The target is an ANTAR domain-containing protein, possibly just one domain of it: MMEQDYENWATTVAYSIVMHEGLDLALAAQNLDRCKTRNNRERLMEAIRTSLLEARSRNHMAAAQRL

The starting binder is a nanobody of 126 residues: QVQLVESGGGSVQAGGSLRLSCAASGNTFAIAVVGWFRQAPGKEREGVAALRISLGKTYYADSVKGRFTVSLDNAKNTVYLQMNSLKPEDTALYYCAAITYVTRRSFLDPDSYGYWGQGTQVTVSA

Folding the sequences together gives this model.
Amino acid sequence: MMEQDYENWATTVAYSIVMHEGLDLALAAQNLDRCKTRNNRERLMEAIRTSLLEARSRNHMAAAQRL
Amino acid sequence: QVQLVESGGGSVQAGGSLRLSCAASGNTFAIAVVGWFRQAPGKEREGVAALRISLGKTYYADSVKGRFTVSLDNAKNTVYLQMNSLKPEDTALYYCAAITYVTRRSFLDPDSYGYWGQGTQVTVSA
């Protein structure tokens, strides 16, 4: 019933991560800035990890609401 | 994808109150955090308040704790900032902003936010 909402959520979040965290990482690496590159890699990793956990939480709530 | 429009700014005497509104449109289901920021002339933009929507958890800068309250009207896709006991130092251009994913950065750090409104002016006279 809410499959399209999760698809839209996933697309929006993925786009945001790529356009903000991904580009910041790419720019830091392109500038050969080792400190920024390490920091921005950690930011990207955290954004992905928290989004995967949020996806699980949203799926759990949707399943509970179906019954 | 996400658009934000602030309203409710204006002029008020010290001790007065104002309520700002942040109307969200577009893919609002994807909004995880809404934050309020302000920028006075010659100063850097600073975080004022934030709301983690799924948890209902609120965050406030120390300078506004006890005076400002953030709230949400889901039916209107609108986040409010209630500002009480206003002081001249609260004078600034106020912005709402949104995050669609969470990182380790503070929700009061403007660098955490990817979507911004245009701002609404608040002026507090002595």
């Amino acid at each position: 019933m809410m499959e399209q909402d999760y698809e839209n959520w996933a697309t929006t979040v993925a786009y945001s991560i790529v356009m903000h965290e991904g580009l910041d990482l790419a720019l830091a690496a392109q500038n050969l800035d080792r400190c920024k590159t390490r920091n921005n890699r950690e930011r990207l990793m955290e954004a992905i990890r928290t989004s995967l956990l949020e996806a699980r939480s949203r799926n759990h709530m949707a399943a509970a609401q179906r019954l | 994808q996400v658009q934000l429009v602030e309203s409710g700014g204006g002029s008020v005497q010290a001790g007065g109150s104002l309520r700002l509104s942040c109307a969200a449109s577009g893919n609002t289901f994807a909004i995880a955090v809404v934050g309020w920021f302000r920028q006075a002339p010659g100063k850097e933009r600073e975080g004022v308040a934030a709301l983690r929507i799924s948890l209902g958890k609120t965050y406030y800068a120390d300078s506004v704790k006890g005076r400002f309250t953030v709230s949400l009207d889901n039916a209107k896709n609108t986040v409010y900032l209630q500002m009480n006991s206003l002081k001249p130092e609260d004078t600034a251009l106020y912005y709402c902003a949104a995050i669609t994913y969470v990182t380790r950065r503070s929700f009061l750090d403007p660098d955490s936010y990817g979507y911004w409104g245009q701002g609404t002016q608040v002026t507090v006279s002595a």

The site lies on the target's helices, running from D5 to E21 in one stretch and from R43 to R58 in another. Nanobody residues are numbered sequentially along the chain, and its three binding loops are CDR1, CDR2 and CDR3. Every structure and binding effect here is computed, not measured. Each step makes substitutions in the reference, the best design so far, which at first is the starting nanobody.

What is the expected effect of T103G and S112R, both in CDR3? They are expected to enhance binding, and this variant becomes the reference. The starting nanobody cannot be placed reliably on the target, whereas this one can, with the backbone of G103 hydrogen-bonded to the target's T50. Glycine has no side chain and allows unusual backbone angles, which may let the loop approach the helix. R112 makes no lasting contact, though this step cannot separate the two substitutions.

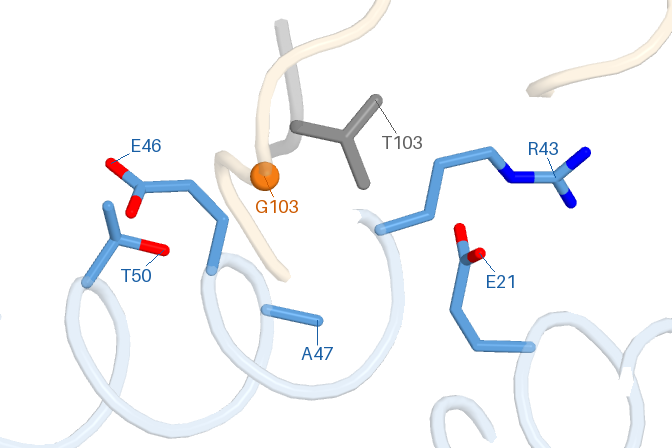
T103G is shown near the target's E46, A47 and T50, with the old side chain gray, the new one orange and target residues blue. Only one of the repeated predictions is pictured each time, with dashes for its possible hydrogen bonds; only those that persist from model to model count as bonds in the text.

Are I53V in CDR2, with V102I and R104S in CDR3, likely to gain or lose affinity? They are likely to gain it, and all three are carried forward. V53 gives up isoleucine's contact with the target's L67, while I102 rests against the target's T50 as valine did, with one more carbon to offer. S104 stays against the target's E46 but loses arginine's hydrogen bond to N39 and salt bridge with E42. Those polar links are evidently dispensable here, and the contacts do not explain the gain.

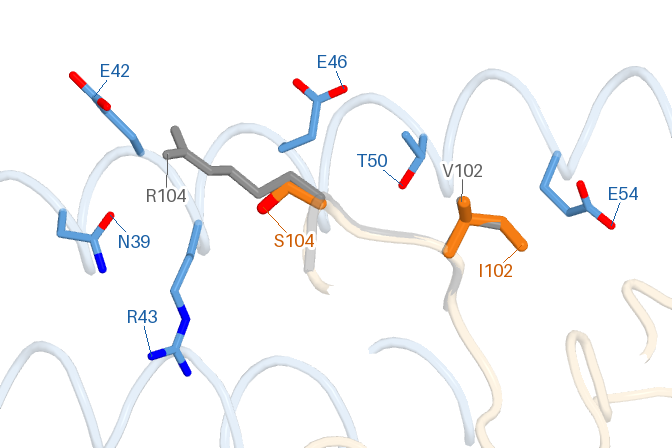
R104S and V102I are shown with the target's N39, E42, E46 and T50.

Are I102F and S104Y an upgrade? No, they are predicted to be a severe downgrade. Isoleucine and serine lie against the target's T50 and E46, and with aromatic rings in their place the model finds no dependable binding arrangement. Crowding on either side of G103 is a plausible cause, but either ring could be responsible.

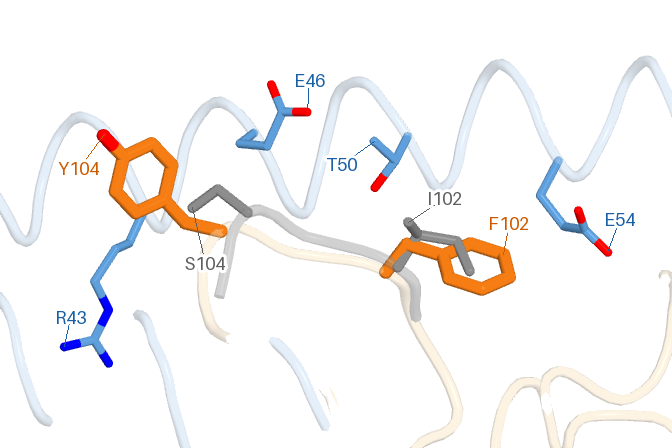
I102F and S104Y are shown with the target's R43, E46, T50 and E54.

Do A30H and I31V, in CDR1, reduce affinity? Yes, predicted affinity decreases. Alanine sits against the target's W9 and T12; histidine keeps these contacts, reaches N8, and hydrogen-bonds to T12 and the backbone of W9. V31 retains isoleucine's backbone hydrogen bond to the target's R58. Meanwhile, the binder's N27 loses its hydrogen bonds to T12 and the N8 backbone, so histidine may be gaining contacts at a neighbor's expense.

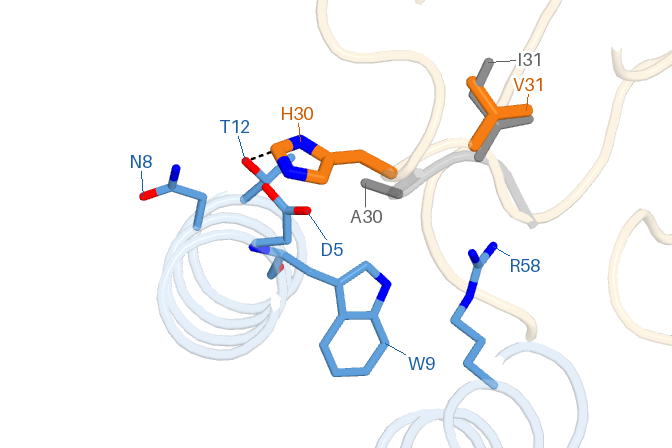
A30H and I31V are shown with the target's N8, W9, T12 and R58.

Would T100N, in CDR3, be a step backward? No, in the model it is more like standing still, and the reference stays. Threonine leans on the target's T12 and hydrogen-bonds to S16, and asparagine's amide keeps only the hydrogen bond. The binder's N27 also lets go of the target's N8 backbone. Neither loss seems costly while a small polar side chain still engages S16.

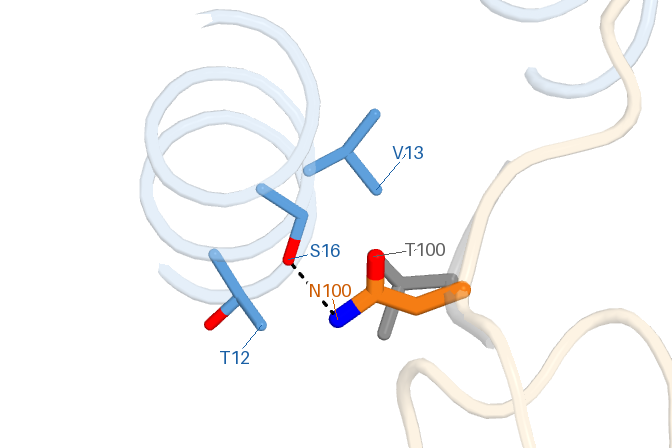
T100N is shown with the target's T12, V13 and S16.

How would T28I in CDR1 and G103T in CDR3 change the interaction? They are predicted to weaken it greatly, leaving the nanobody without a credible placement. T28 has no regular partner on the target, whereas G103 supplies the backbone hydrogen bond to T50. That makes the returning threonine the likelier cause, although I28 cannot be excluded.

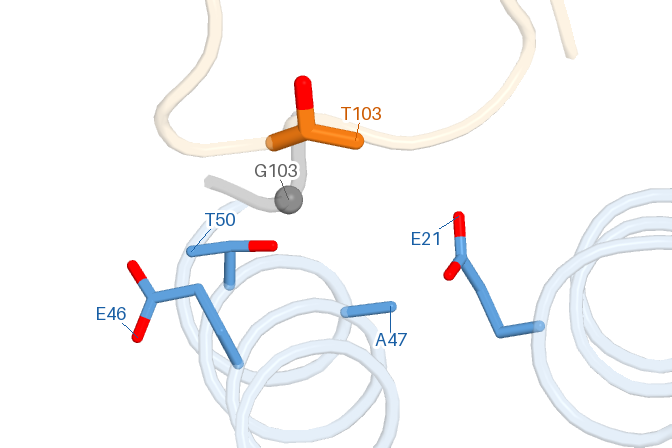
G103T is shown with the target's E21, E46, A47 and T50.

What should we expect from I31Q in CDR1, with T100Y and R105W in CDR3? Binding is expected to diminish sharply, and no reliable complex emerges. In the reference, the backbone of I31 bonds to the target's R58, T100 meets T12 and S16, and R105 forms a salt bridge with E21 while lying against R43. Tyrosine may be too bulky at 100, and tryptophan cannot replace a positive charge, but the blame cannot be divided among the three.

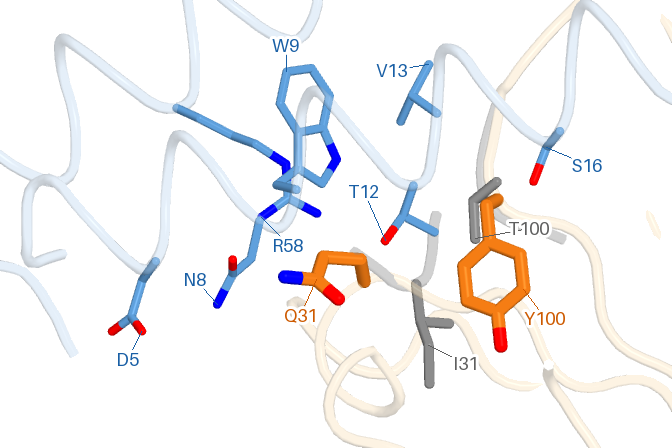
T100Y and I31Q are shown with the target's W9, T12, S16 and R58.

Is T28S likely to gain or lose affinity? Likely neither; predicted affinity holds, and the reference keeps threonine. Serine, one methyl group smaller, just grazes the target's L67 from a position that had no stable contact. Elsewhere, the binder's F29 gains contact with N8 and its Y115 a hydrogen bond to S16, while the bonds from N27 to the N8 backbone and from the I31 backbone to R58 disappear. These contacts appear exchangeable at little net cost.

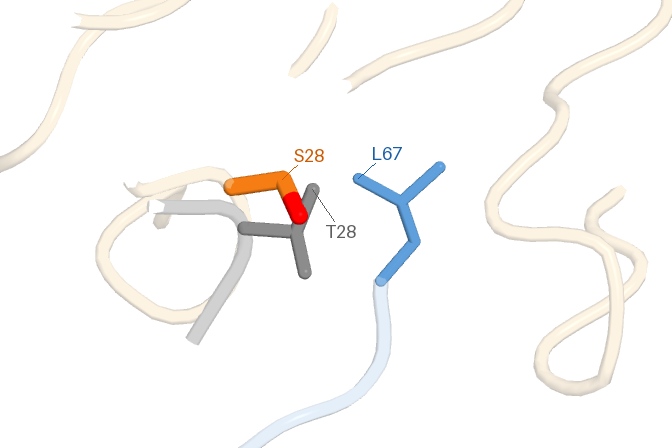
T28S is shown with the target's L67.

Are S54T in CDR2 and R105K in CDR3 an upgrade? No, the prediction is a downgrade. T54 preserves serine's hydrogen bond to the target's E54 and adds contact with E54 and R58. K105 still lies against the target's R43, close to its like charge, but loses the salt bridge with E21. Lysine is shorter than arginine and lacks its broad guanidinium group, so it may pay for the repulsion without the compensating attraction. That is an inference, since S54T comes with it.

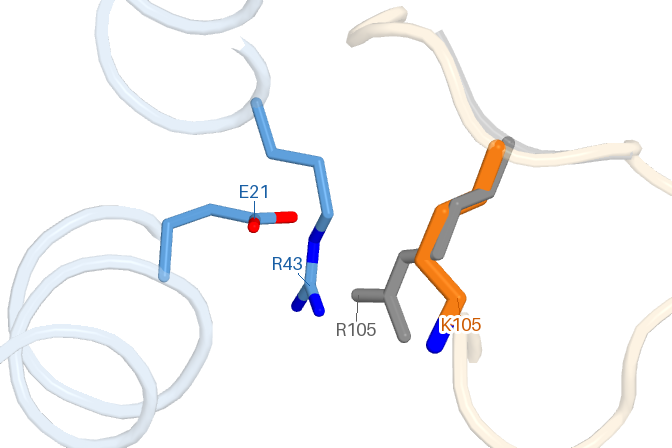
R105K is shown with the target's E21 and R43.

Does G103T on its own reduce affinity? Yes, predicted affinity falls steeply. In place of glycine's backbone hydrogen bond to the target's T50, we have a nanobody that the model cannot seat with any certainty. Here the cause is isolated, and it is enough to account for the earlier failure alongside T28I. A branched side chain probably either crowds the helix or prevents the turn that glycine permits.

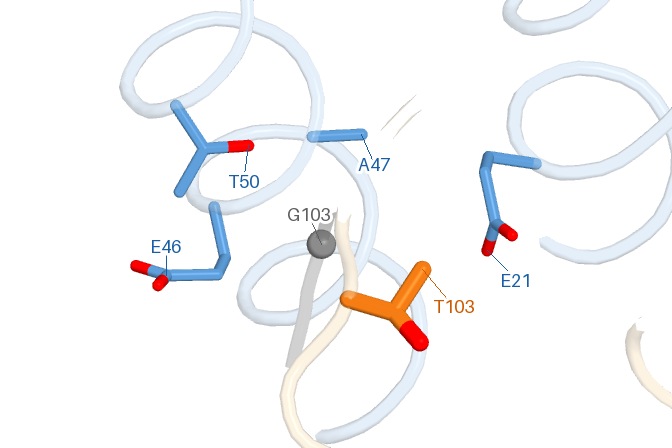
G103T is shown with the target's E21, E46, A47 and T50.

Would T100I, S104M and Y115F, all in CDR3, set the binder back? Yes, modelled binding worsens. I100 covers the target's T12, V13 and S16 but cannot make threonine's hydrogen bond. M104 extends beyond E46 to E42 and R43, and F115 loses tyrosine's faint contact with T12 and S16. The binder's R105 also loses both its E21 salt bridge and its snug contact with R43, and N27 its bond to the N8 backbone. The added hydrophobic surface seems a poor trade for these polar interactions.

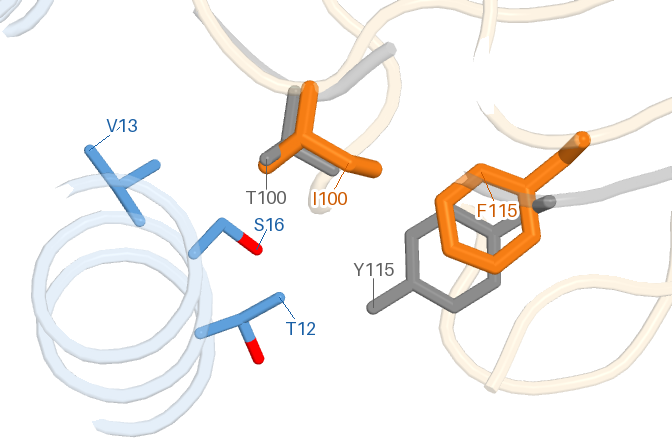
T100I and Y115F are shown with the target's T12, V13 and S16.

How would I102L and S104Y change the interaction? They would weaken it drastically, according to the model, which again settles on no trustworthy arrangement where the reference contacts the target's T50 and E46. Leucine is the same size as isoleucine, so suspicion falls on the tyrosine shared with the earlier aromatic pair. Still, S104Y is not tested alone, and leucine's different branching could matter.

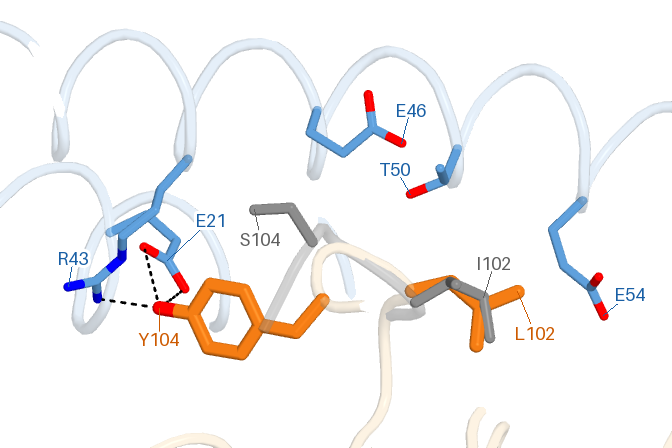
I102L and S104Y are shown with the target's R43, E46, T50 and E54.

What is the expected effect of Y101K, S104G and R105Y in CDR3? They are expected to diminish binding greatly, and the complex becomes uncertain. Y101 normally lies against the target's S16, I17, E21 and A47, spanning both helical stretches, and hydrogen-bonds to E21. Lysine cannot reproduce that flat ring. At the same time, glycine removes the side chain beside E46 and tyrosine removes the charge at 105, so several likely supports go at once.

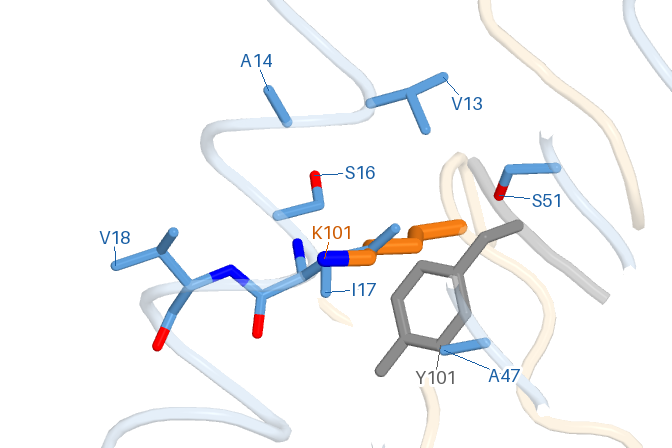
Y101K is shown with the variant laid onto the earlier design's pose, among the target's V13, S16, I17 and A47.

Is Y115E, in CDR3, likely to gain or lose affinity? It is likely to gain, and it joins the reference. Tyrosine only brushes the target's T12 and S16, and glutamate makes no persistent contact at all. The benefit belongs to this substitution, yet the contacts do not explain it.

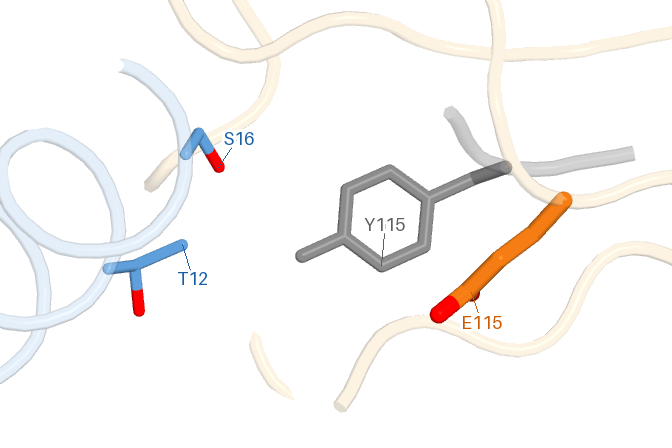
Y115E is shown with the target's T12 and S16.

Are I99V and T100N, neighbors in CDR3, an upgrade? Yes, a predicted upgrade, and both are kept. Neither residue at 99 holds a contact with the target. N100 gives up threonine's contact with T12 but both hydrogen-bonds to S16 and nestles against it, while the binder's F29 trades contact with the target's Y6 for N8. T100N was neutral earlier, so the gain may come from V99, from the pair, or from having E115 present.

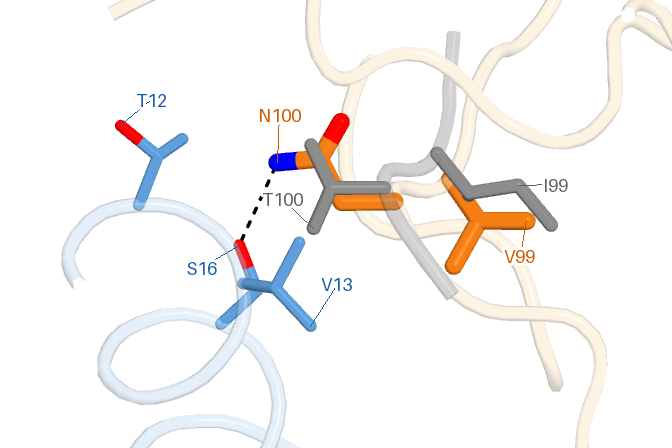
T100N and I99V are shown with the target's T12, V13 and S16.

Do I102V, R112N and E115Y, all in CDR3, reduce affinity? Yes, predicted affinity drops by a large margin. N112 skims the target's H20 as arginine did, and Y115 lightly meets S16 while undoing a favorable substitution. V102 still sits against T50 and now bonds to it through its backbone, but the binder's G103 loses its own bond to T50, and R105 loses the E21 salt bridge. This suggests a shift in the loop, though no single substitution can be blamed.

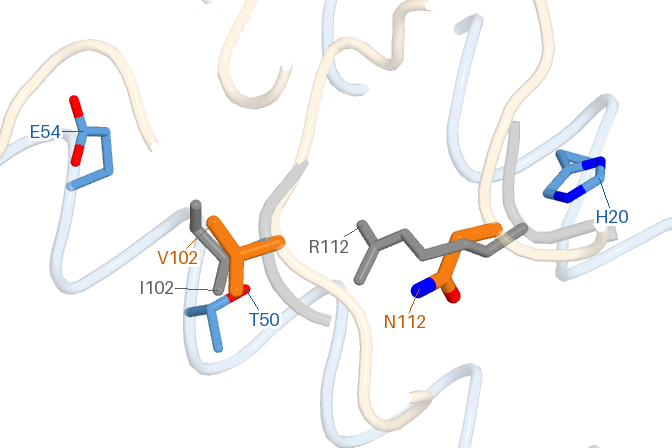
I102V and R112N are shown with the target's H20, T50 and E54.

Would R52F in CDR2, with N100S and R105G in CDR3, be a step backward? Yes, modelled binding worsens badly. F52 loses arginine's salt bridge with the target's E54, and G105 loses the one with E21 along with contact with R43. S100 makes only glancing contact with T12, V13 and S16, without asparagine's hydrogen bond. Removing the repulsion from R43 apparently cannot offset these combined losses.

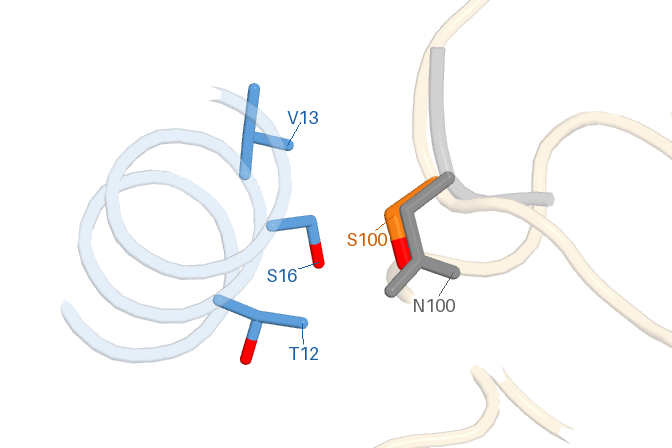
N100S is shown with the target's T12, V13 and S16.

The best design overall carries I53V, I99V, T100N, V102I, T103G, R104S, S112R and Y115E. It is predicted to bind far better than the start, with a confidently modelled interface.

Its sequence is: QVQLVESGGGSVQAGGSLRLSCAASGNTFAIAVVGWFRQAPGKEREGVAALRVSLGKTYYADSVKGRFTVSLDNAKNTVYLQMNSLKPEDTALYYCAAVNYIGSRSFLDPDRYGEWGQGTQVTVSA

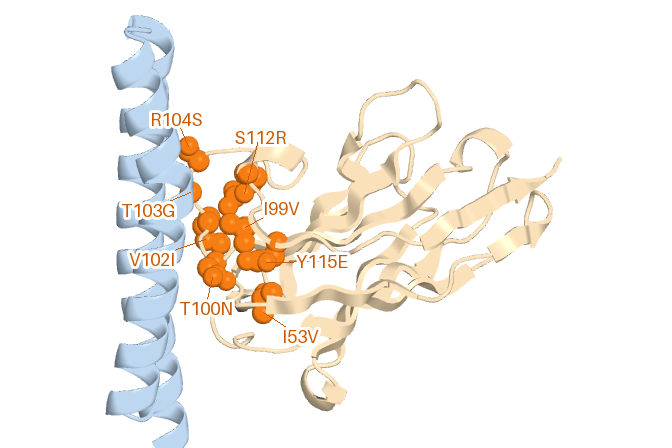
The whole final complex is shown with the target pale blue, the binder pale orange and the side chains that differ from the start as orange spheres.

So what does this target want? The predictions favor an interface carried by binder positions 100 to 105: asparagine or threonine at 100 to hydrogen-bond to the target's S16, tyrosine at 101 between the helices, isoleucine at 102 against T50, glycine at 103 with its backbone bonded to T50, a small serine at 104 beside E46, and arginine at 105 to reach E21. Around this core, the binder's R52 and S54 give the target's E54 a charged and a polar partner, N27, F29 and a small A30 cover N8, W9 and T12, and the backbone of D111 bonds to H20. Glutamate is favored over tyrosine at 115, for reasons the contacts leave open.

The clearest thing to avoid is threonine at 103. On evidence from combined substitutions only, the predictions also disfavor aromatic rings at 100, 102 and 104, replacing Y101 or either arginine at 52 and 105, and adding contacts at the cost of the salt bridge to the target's E21.